A surface that mixes oily side chains with positively charged arginines poses a double problem: a binder must shield the nonpolar groups from water while leaving the charges solvated or paired. Here that surface belongs to an HTH LytTR-type domain-containing protein from Lachnospiraceae, and its partner is a helical minibinder of 92 residues. All structures and binding changes below are computed predictions, not observations.

Target sequence: MRVRIQHVEEKKQEEALLRLTGEDVCSAGLKEYIETDSWRMVSLSCRKGGEIHRVKSSEIFYVESVQEVQLIHAEGDVLETRERLYVLEKMLPSSFLRISRSVILNLDRVKRYRPLINGLMEVKLENGELVYISRKYLREVRDRILDNRNEGGISDDKDKHQE

Starting binder: EEELPIRDVFVLWEFKDRFNGLYDEFLEARRNGEATPRRLRRIYRSMRRIRRRLERYAARKGYRDHPQFQEALRYFRRTEREVLRVLRRLEQ

Predicted starting complex, target first:
């Protein structure tokens, strides 16, 4: 099978066309692998105590930048990487989204969202940890979460609340 | 406690964010000596409009008794009263 790669400027422009002679269980598996972003990245090489560990992106709750070190908060473990947050944003599946200057959150590991009186969004993760989405990032997070329902932003500069 | 649909979580957040923007404006005006009756009347009226819109939204969606909506409305009412009290003193 011949594969062609064409570069696009933005992630939303990415698409795949499968030209097959027929469909079966194997081609359905390939279609699902592409649609779920499983092909993009399945693991990261991370460090703990001088050792290298492979961490699957599905095991990651969030990535946090602390004093030039990126901490990978994963199931049962906290590991390190030297990859900068902006690099990690491009490497990680589409479920990962920047929620502050220093944090990338895996939206697939969120248990619940709770809007606080002070305008922050409290996010409870499946492991019980809490992280907070800053006001600057909340509009983008909302758009990402609600965009799968074909709904754009309510109003950029209007003084109306949508119902 | 019942979980809100994610769309309603963000609607509630937007109400709080807009309301808090007005309260921040009120506090800034007091801090820098710019809390005129005209400015405070505008802020108060805008706060009241946001609260009434949230009340209508809650009623339409069946959230009138939902804890998160009640918490927001109690906060809005208390904060409106604070602004109104300051406005009334300036109008004396």
């Amino acid at each position: 099978m011949r594969v062609r790669i064409q570069h696009v400027e933005e992630k939303k422009q990415e698409e795949a066309l499968l030209r097959l002679t027929g469909e079966d269980v194997c081609s359905a598996g390939l279609k699902e692998y592409i649609e779920t972003d499983s092909w993009r990245m399945v693991s990261l090489s991370c460090r703990k105590g001088g050792e290298i560990h492979r961490v699957k992106s599905s095991e990651i709750f969030y990535v946090e930048s602390v004093q030039e070190v990126q901490l990978i908060h994963a199931e049962g473990d906290v590991l390190e990487t030297r990859e900068r947050l902006y690099v990690l944003e491009k490497m990680l599946p589409s479920s990962f989204l920047r929620i502050s200057r220093s944090v990338i959150l895996n939206l697939d590991r969120v248990k619940r969202y709770r809007p606080l009186i002070n305008g922050l969004m409290e996010v409870k993760l499946e492991n019980g940890e809490l992280v907070y989405i800053s006001r600057k990032y909340l509009r983008e997070v909302r758009d990402r979460i609600l965009d799968n329902r074909n709904e754009g932003g309510i109003s950029d500069d209007k003084d109306k609340h949508q119902e | 406690e019942e979980e809100l649909p994610i769309r309603d979580v963000f609607v509630l957040w937007e109400f709080k964010d807009r309301f808090n923007g007005l309260y921040d404006e009120f506090l800034e005006a007091r801090r820098n000596g710019e809390a005129t009756p005209r400015r405070l009347r505008r802020i108060y009226r805008s706060m009241r409009r946001i609260r009434r819109r949230l009340e209508r939204y809650a009623a339409r969606k069946g959230y009138r008794d939902h804890p998160q909506f009640q918490e927001a409305l109690r906060y809005f009412r208390r904060t409106e009263r604070e602004v109104l009290r300051v406005l009334r003193r300036l109008e004396q």

Initially, the binder's first helix supplies most of the interface. Its Ile6, Val9, Phe10, Leu12 and Trp13 cover a patch formed by target strand residues Tyr113, Pro115 and Met121 and target helix residues Leu138 and Ile145, while its acidic side chains pair with target Arg135 and Arg142. Mutations are always in the binder, and each mutant is compared with the parent sequence, meaning the best design so far.

Q: Up, down or flat: how does Arg18Leu/Gln68Met affect predicted binding?

A: Flat, so the parent sequence stays. Leu18 loses arginine's faint contact with target Asp159. In the third helix, Met68 rests against target Arg114, which glutamine only grazes, and the binder repositions without clear benefit.

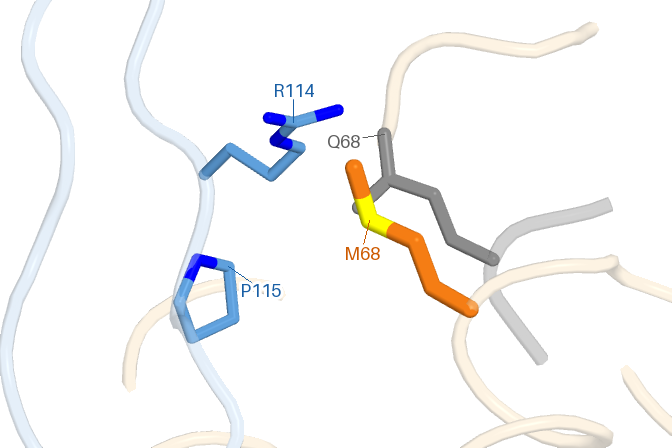
Gln68Met beside target Arg114 and Pro115, with the old side chain gray, the new one orange and target residues blue. Each close-up shows one of several predicted models, with close polar atoms joined by dashes; the text goes by what most predictions agree on, which may be fewer bonds.

Q: How does predicted binding shift, if at all, with Arg53Gln/Tyr57Ile?

A: It hardly shifts, and neither mutation is kept. The binder sits differently, but these second-helix positions make no lasting contact with the target before or after.

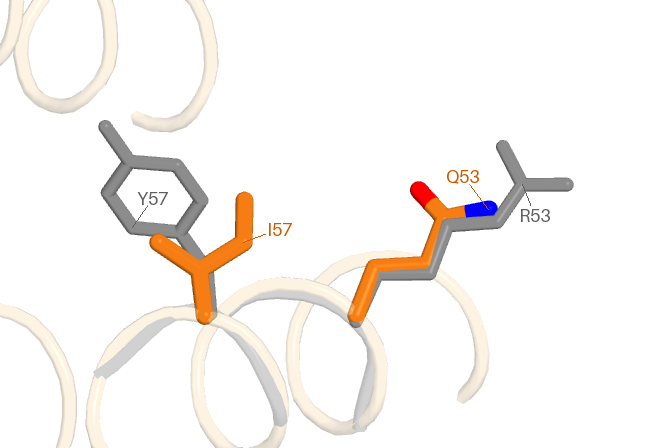
Arg53Gln/Tyr57Ile, with the old binder overlaid on the new pose and no target residue near enough to draw.

Q: Which direction does the modelled affinity move with Trp13Ile/Glu71Gln?

A: Sharply downward, and the mutant is dropped. In the parent sequence, Trp13 lies against target Met121 and Leu138 and hydrogen-bonds to the backbone of target Gly119, while Glu71 meets target Ile117. The mutant cannot be placed reliably. Isoleucine lacks both the broad ring and its NH donor, a likely cause, although Glu71Gln may contribute.

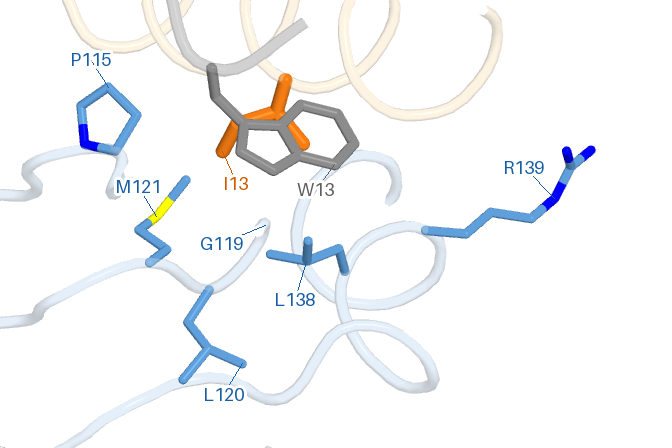
Trp13Ile among target Pro115, Gly119, Met121 and Leu138.

Q: Is computed binding up, down or flat with Ile6Tyr/Asp24Gln?

A: Flat, leaving the parent sequence in place. Tyr6 covers target Tyr113 and Ile145 just as isoleucine does. Gln24 gives up the salt bridge to target Arg135, and binder Asn20 loses its hydrogen bond to the backbone of target Ile117. Either these polar links matter little or tyrosine offsets their loss.

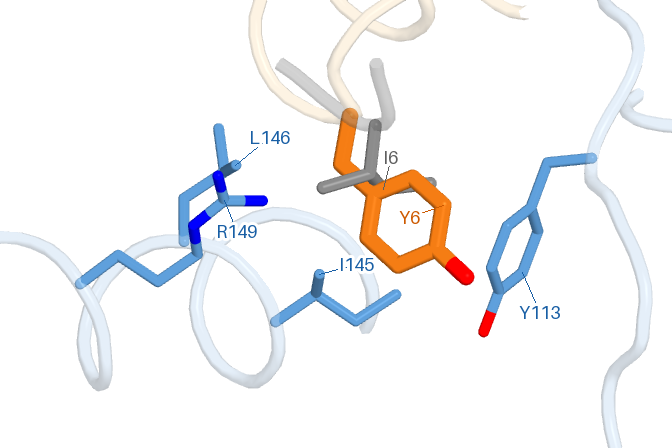
Ile6Tyr near target Tyr113, Ile145, Leu146 and Arg149.

Q: Can you tell how predicted binding shifts, if at all, with Val11Ile/Tyr57Phe?

A: It stays about level, and the pair is not retained. Both mutations are conservative, and neither position engages the target consistently with either side chain.

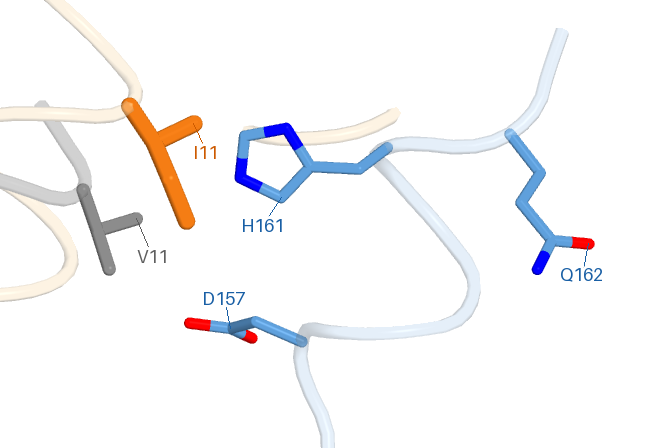
Val11Ile with target Asp157, His161 and Gln162.

Q: Which way does the expected affinity move with Asp17Glu/Tyr57Phe?

A: Essentially nowhere, so the parent sequence stands. Glu17 preserves aspartate's salt bridge to target Arg135, suggesting that this flexible pairing tolerates an extra methylene group. Binder position 57 remains outside the interface.

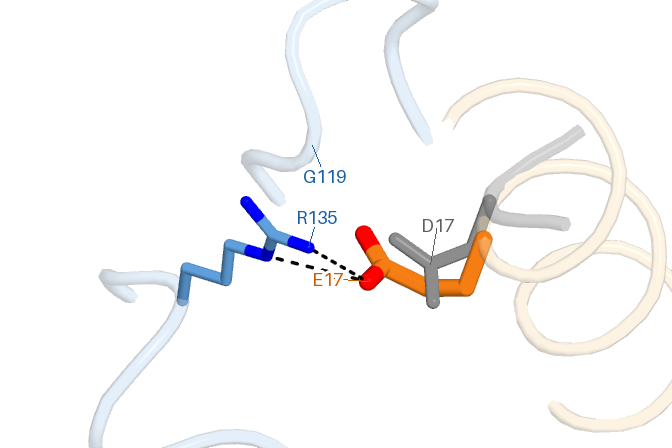
Asp17Glu beside target Gly119 and Arg135.

Q: Up, down or flat: what does Val9Tyr/Glu14Arg do to modelled binding?

A: Down, and both mutations are discarded. Valine touches target Tyr113, Pro115 and Met121, whereas the bulkier tyrosine keeps only the first. Arg14 forfeits the salt bridge to target Arg142 and merely brushes target Leu146. New contacts from binder Glu3, Arg7 and Phe10 do not compensate. Poor fit, charge reversal or both could be responsible.

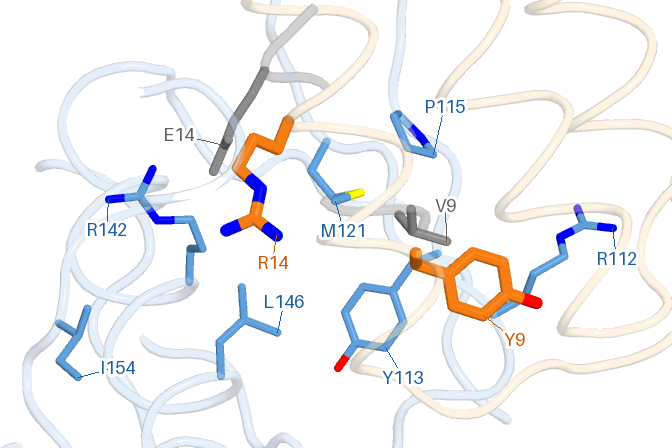
Val9Tyr/Glu14Arg with target Tyr113, Pro115, Met121, Arg142 and Leu146.

Q: What shift in binding, if any, is predicted for Arg7Tyr/Tyr75Ile?

A: A downward one, so the parent sequence is unchanged. Tyr7 settles against target Leu146, which arginine only skims, and Ile75 still reaches target Ile117 as tyrosine does. The binder changes position, but the contacts do not explain the decline.

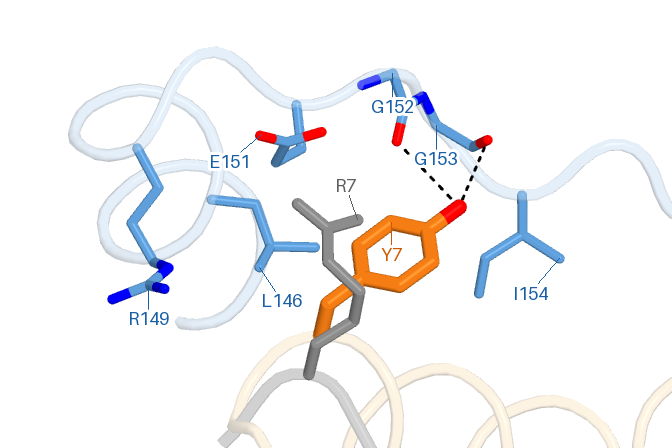
Arg7Tyr near target Leu146, Arg149 and Ile154.

Q: Which direction does the computed affinity take with Val9Ala/Lys16Tyr?

A: Strongly upward, and this mutant becomes the parent sequence. Ala9 keeps target Tyr113 but releases Pro115 and Met121. Lys16 touches target Ile117 and hydrogen-bonds to the backbone of target Pro115; Tyr16 instead lies along target Pro115, Leu116 and Ile117. Binder Phe10 also gains target Tyr113 and Leu138, and binder Arg7 gains target Leu146. A smaller residue at 9 may let the helix seat better while the ring covers nonpolar surface, though the two effects cannot be separated.

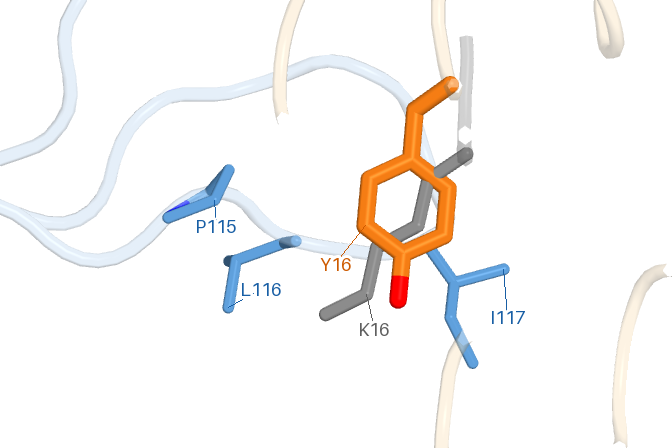
Lys16Tyr alongside target Pro115, Leu116 and Ile117.

Q: Up, down or flat: how does Glu2Pro/Tyr16His affect expected binding?

A: Far down, and the mutant is set aside. Of tyrosine's three target partners, the smaller, more polar histidine retains only Ile117, although binder Glu3 picks up target Lys111. Binder position 2, in a loop, has no persistent partner either way. Lost nonpolar coverage is thus the likelier cause, but proline could affect the backbone.

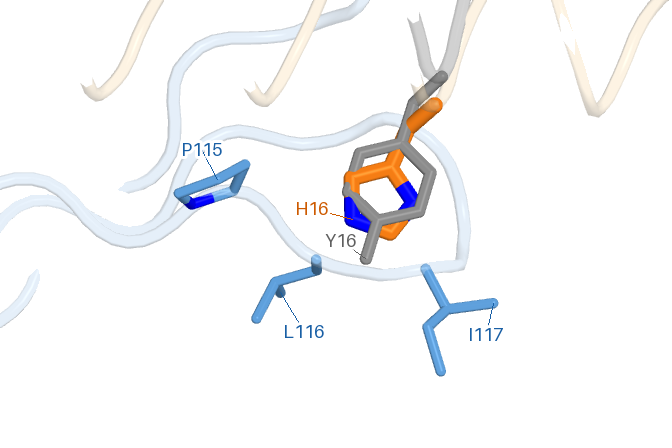
Tyr16His alongside target Pro115, Leu116 and Ile117.

Q: How does modelled binding shift, if at all, with Phe10Trp/Tyr16Leu?

A: It shifts upward, and both mutations enter the parent sequence. Trp10 keeps phenylalanine's contacts with target Tyr113, Met121, Leu138, Arg142 and Ile145 and adds Ile133 and Val141. Leu16 holds target Pro115 and Ile117 but loses Leu116, while binder Trp13 gains target Arg142. The larger ring plausibly fills the space between the target's strands and helix more completely, though leucine may share the credit.

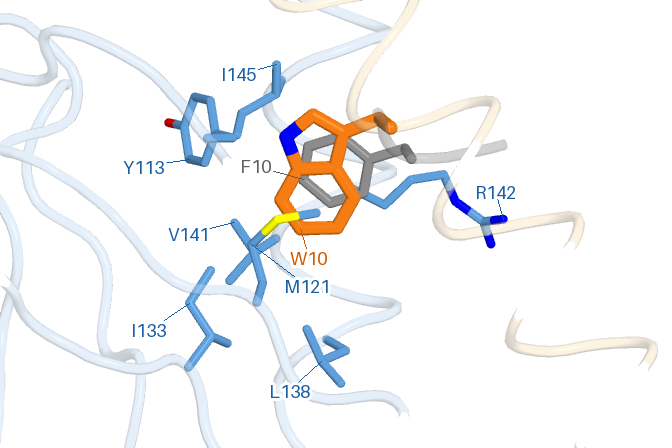
Phe10Trp among target Tyr113, Met121, Ile133, Leu138, Val141, Arg142 and Ile145.

Q: Where does the predicted affinity move with Trp10Asp/Ala72Leu?

A: Steeply downward, so neither mutation survives. No dependable bound arrangement emerges. Aspartate replaces a ring nestled among largely oily target residues with a small charge that is costly to bury. That probably dominates, although leucine adds bulk where binder Ala72 only just reaches target Ile117.

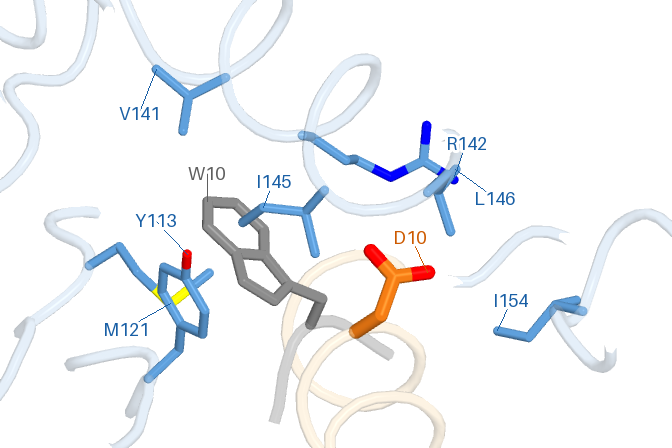
Trp10Asp with target Tyr113, Met121, Val141, Arg142 and Ile145.

Q: Is modelled binding up, down or flat with Trp10Asn/Glu71Met?

A: Down by a wide margin, and the parent sequence holds. Asn10 abandons all of tryptophan's partners for target Leu146, while Met71 keeps glutamate's contact with target Ile117. The binder moves, its Trp13 trading target Arg142 for Arg135 and Arg139. Since asparagine is neutral, the trouble at position 10 seems to extend beyond charge to the loss of nonpolar bulk.

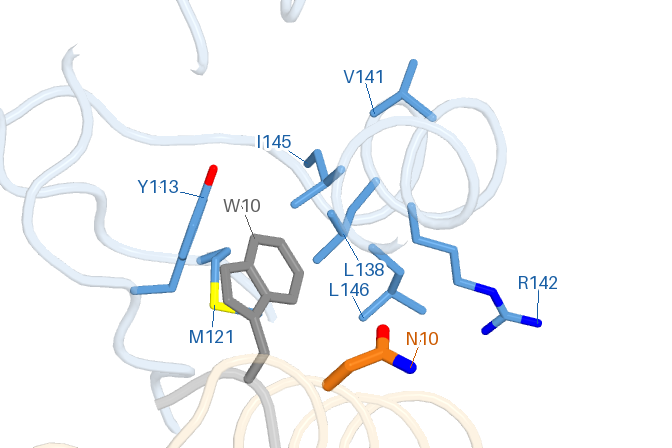
Trp10Asn with target Tyr113, Met121, Leu138, Ile145 and Leu146.

Q: Can you tell how computed binding shifts, if at all, with Leu12Phe/Leu16Phe?

A: It shifts downward, so both leucines stay. Phe12 still meets target Pro115, and Phe16 adds target Leu116 to Pro115 and Ile117, yet binder Trp13 loses touch with that proline. Because tyrosine is accommodated at 16 earlier, crowding by the two new rings is a better guess than any dislike of aromatics there.

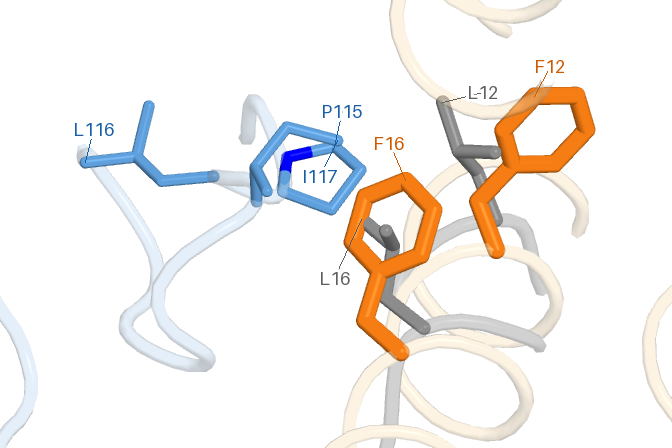
Leu12Phe/Leu16Phe around target Pro115, Leu116 and Ile117.

Q: Which direction does the expected affinity move with Ile6Arg/Arg7Ser?

A: It stays roughly put, and the mutant is not adopted. Arg6 keeps isoleucine's contact with target Tyr113, reaches target Ile145 and hydrogen-bonds to the backbone of target Val110. The short Ser7 largely lets go of target Leu146. Gain and loss may cancel, or both may be minor.

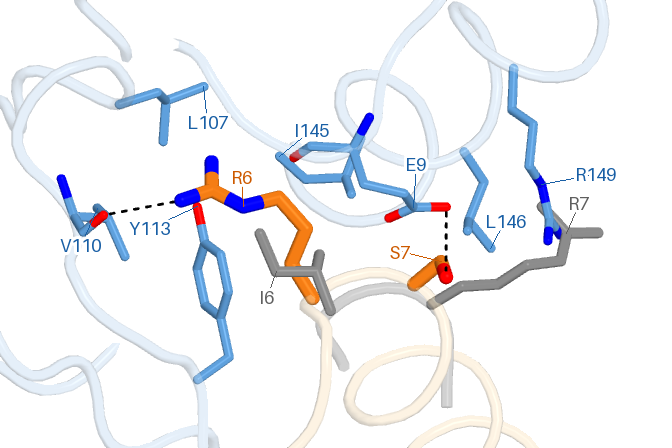
Ile6Arg/Arg7Ser near target Val110, Tyr113, Ile145 and Leu146.

Q: Up, down or flat: how does Ala9Leu/Asn20Ser affect predicted binding?

A: Far down, and the pair is rejected. Leu9 extends beyond target Tyr113 to Pro115 and Met121, but binder Trp10 loses target Ile133 and binder Trp13 loses target Arg142. Ser20 lacks asparagine's hydrogen bond to the backbone of target Ile117. That bond also disappears with Ile6Tyr/Asp24Gln at no evident cost, which suggests, without proving, that bulk at 9 holds the tryptophans away.

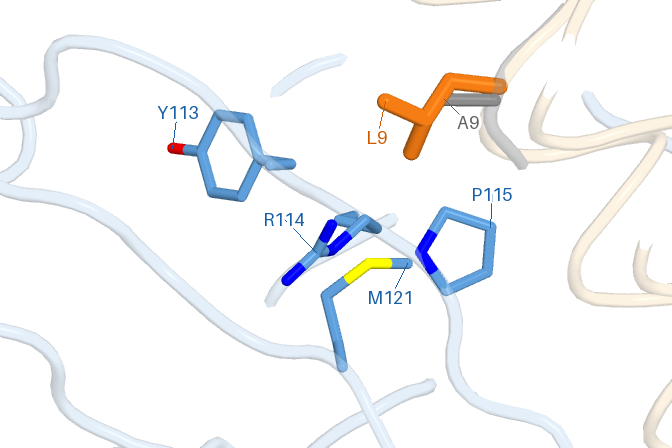
Ala9Leu with target Tyr113, Arg114, Pro115 and Met121, the old binder overlaid on the new pose.

The best design overall carries Val9Ala/Phe10Trp/Lys16Leu and is predicted to bind far better than the starting binder, with a confidently modelled interface.

Final binder: EEELPIRDAWVLWEFLDRFNGLYDEFLEARRNGEATPRRLRRIYRSMRRIRRRLERYAARKGYRDHPQFQEALRYFRRTEREVLRVLRRLEQ

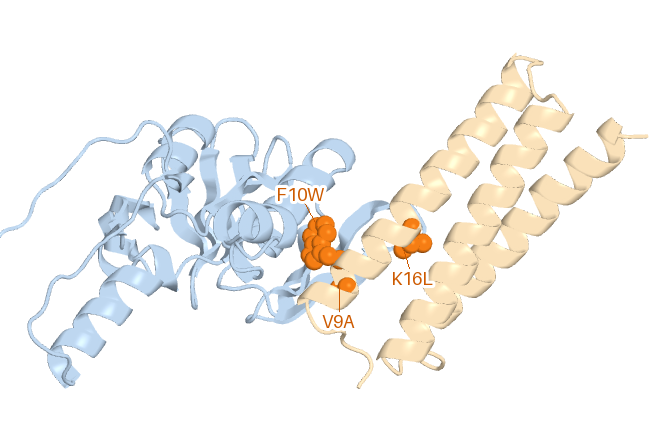
The whole final complex, with the target pale blue, the binder pale orange and side chains that differ from the start as orange spheres.

The predictions favor an interface centered on two tryptophans in the binder's first helix. Trp10 spans the nonpolar patch from target Tyr113 and Met121 to Val141 and Ile145, and Trp13 combines nonpolar contact with a hydrogen bond to the backbone of target Gly119. Beside them, the preferred designs have a small alanine at 9 and leucine or tyrosine at 16, covering target Pro115 and Ile117. Around this core, the best design keeps Glu14 and Asp17 paired with target Arg142 and Arg139, and Asn20 and Tyr75 against target Ile117, while binder position 6 accepts varied side chains.

Because the mutations come in pairs, the warnings are inferences: the predictions disfavor small polar residues at 10, loss of the ring at 13, bulk at 9, positive charge at 14, histidine at 16, and phenylalanines at 12 and 16 together. Added contact appears to be a poor bargain when it disturbs either tryptophan.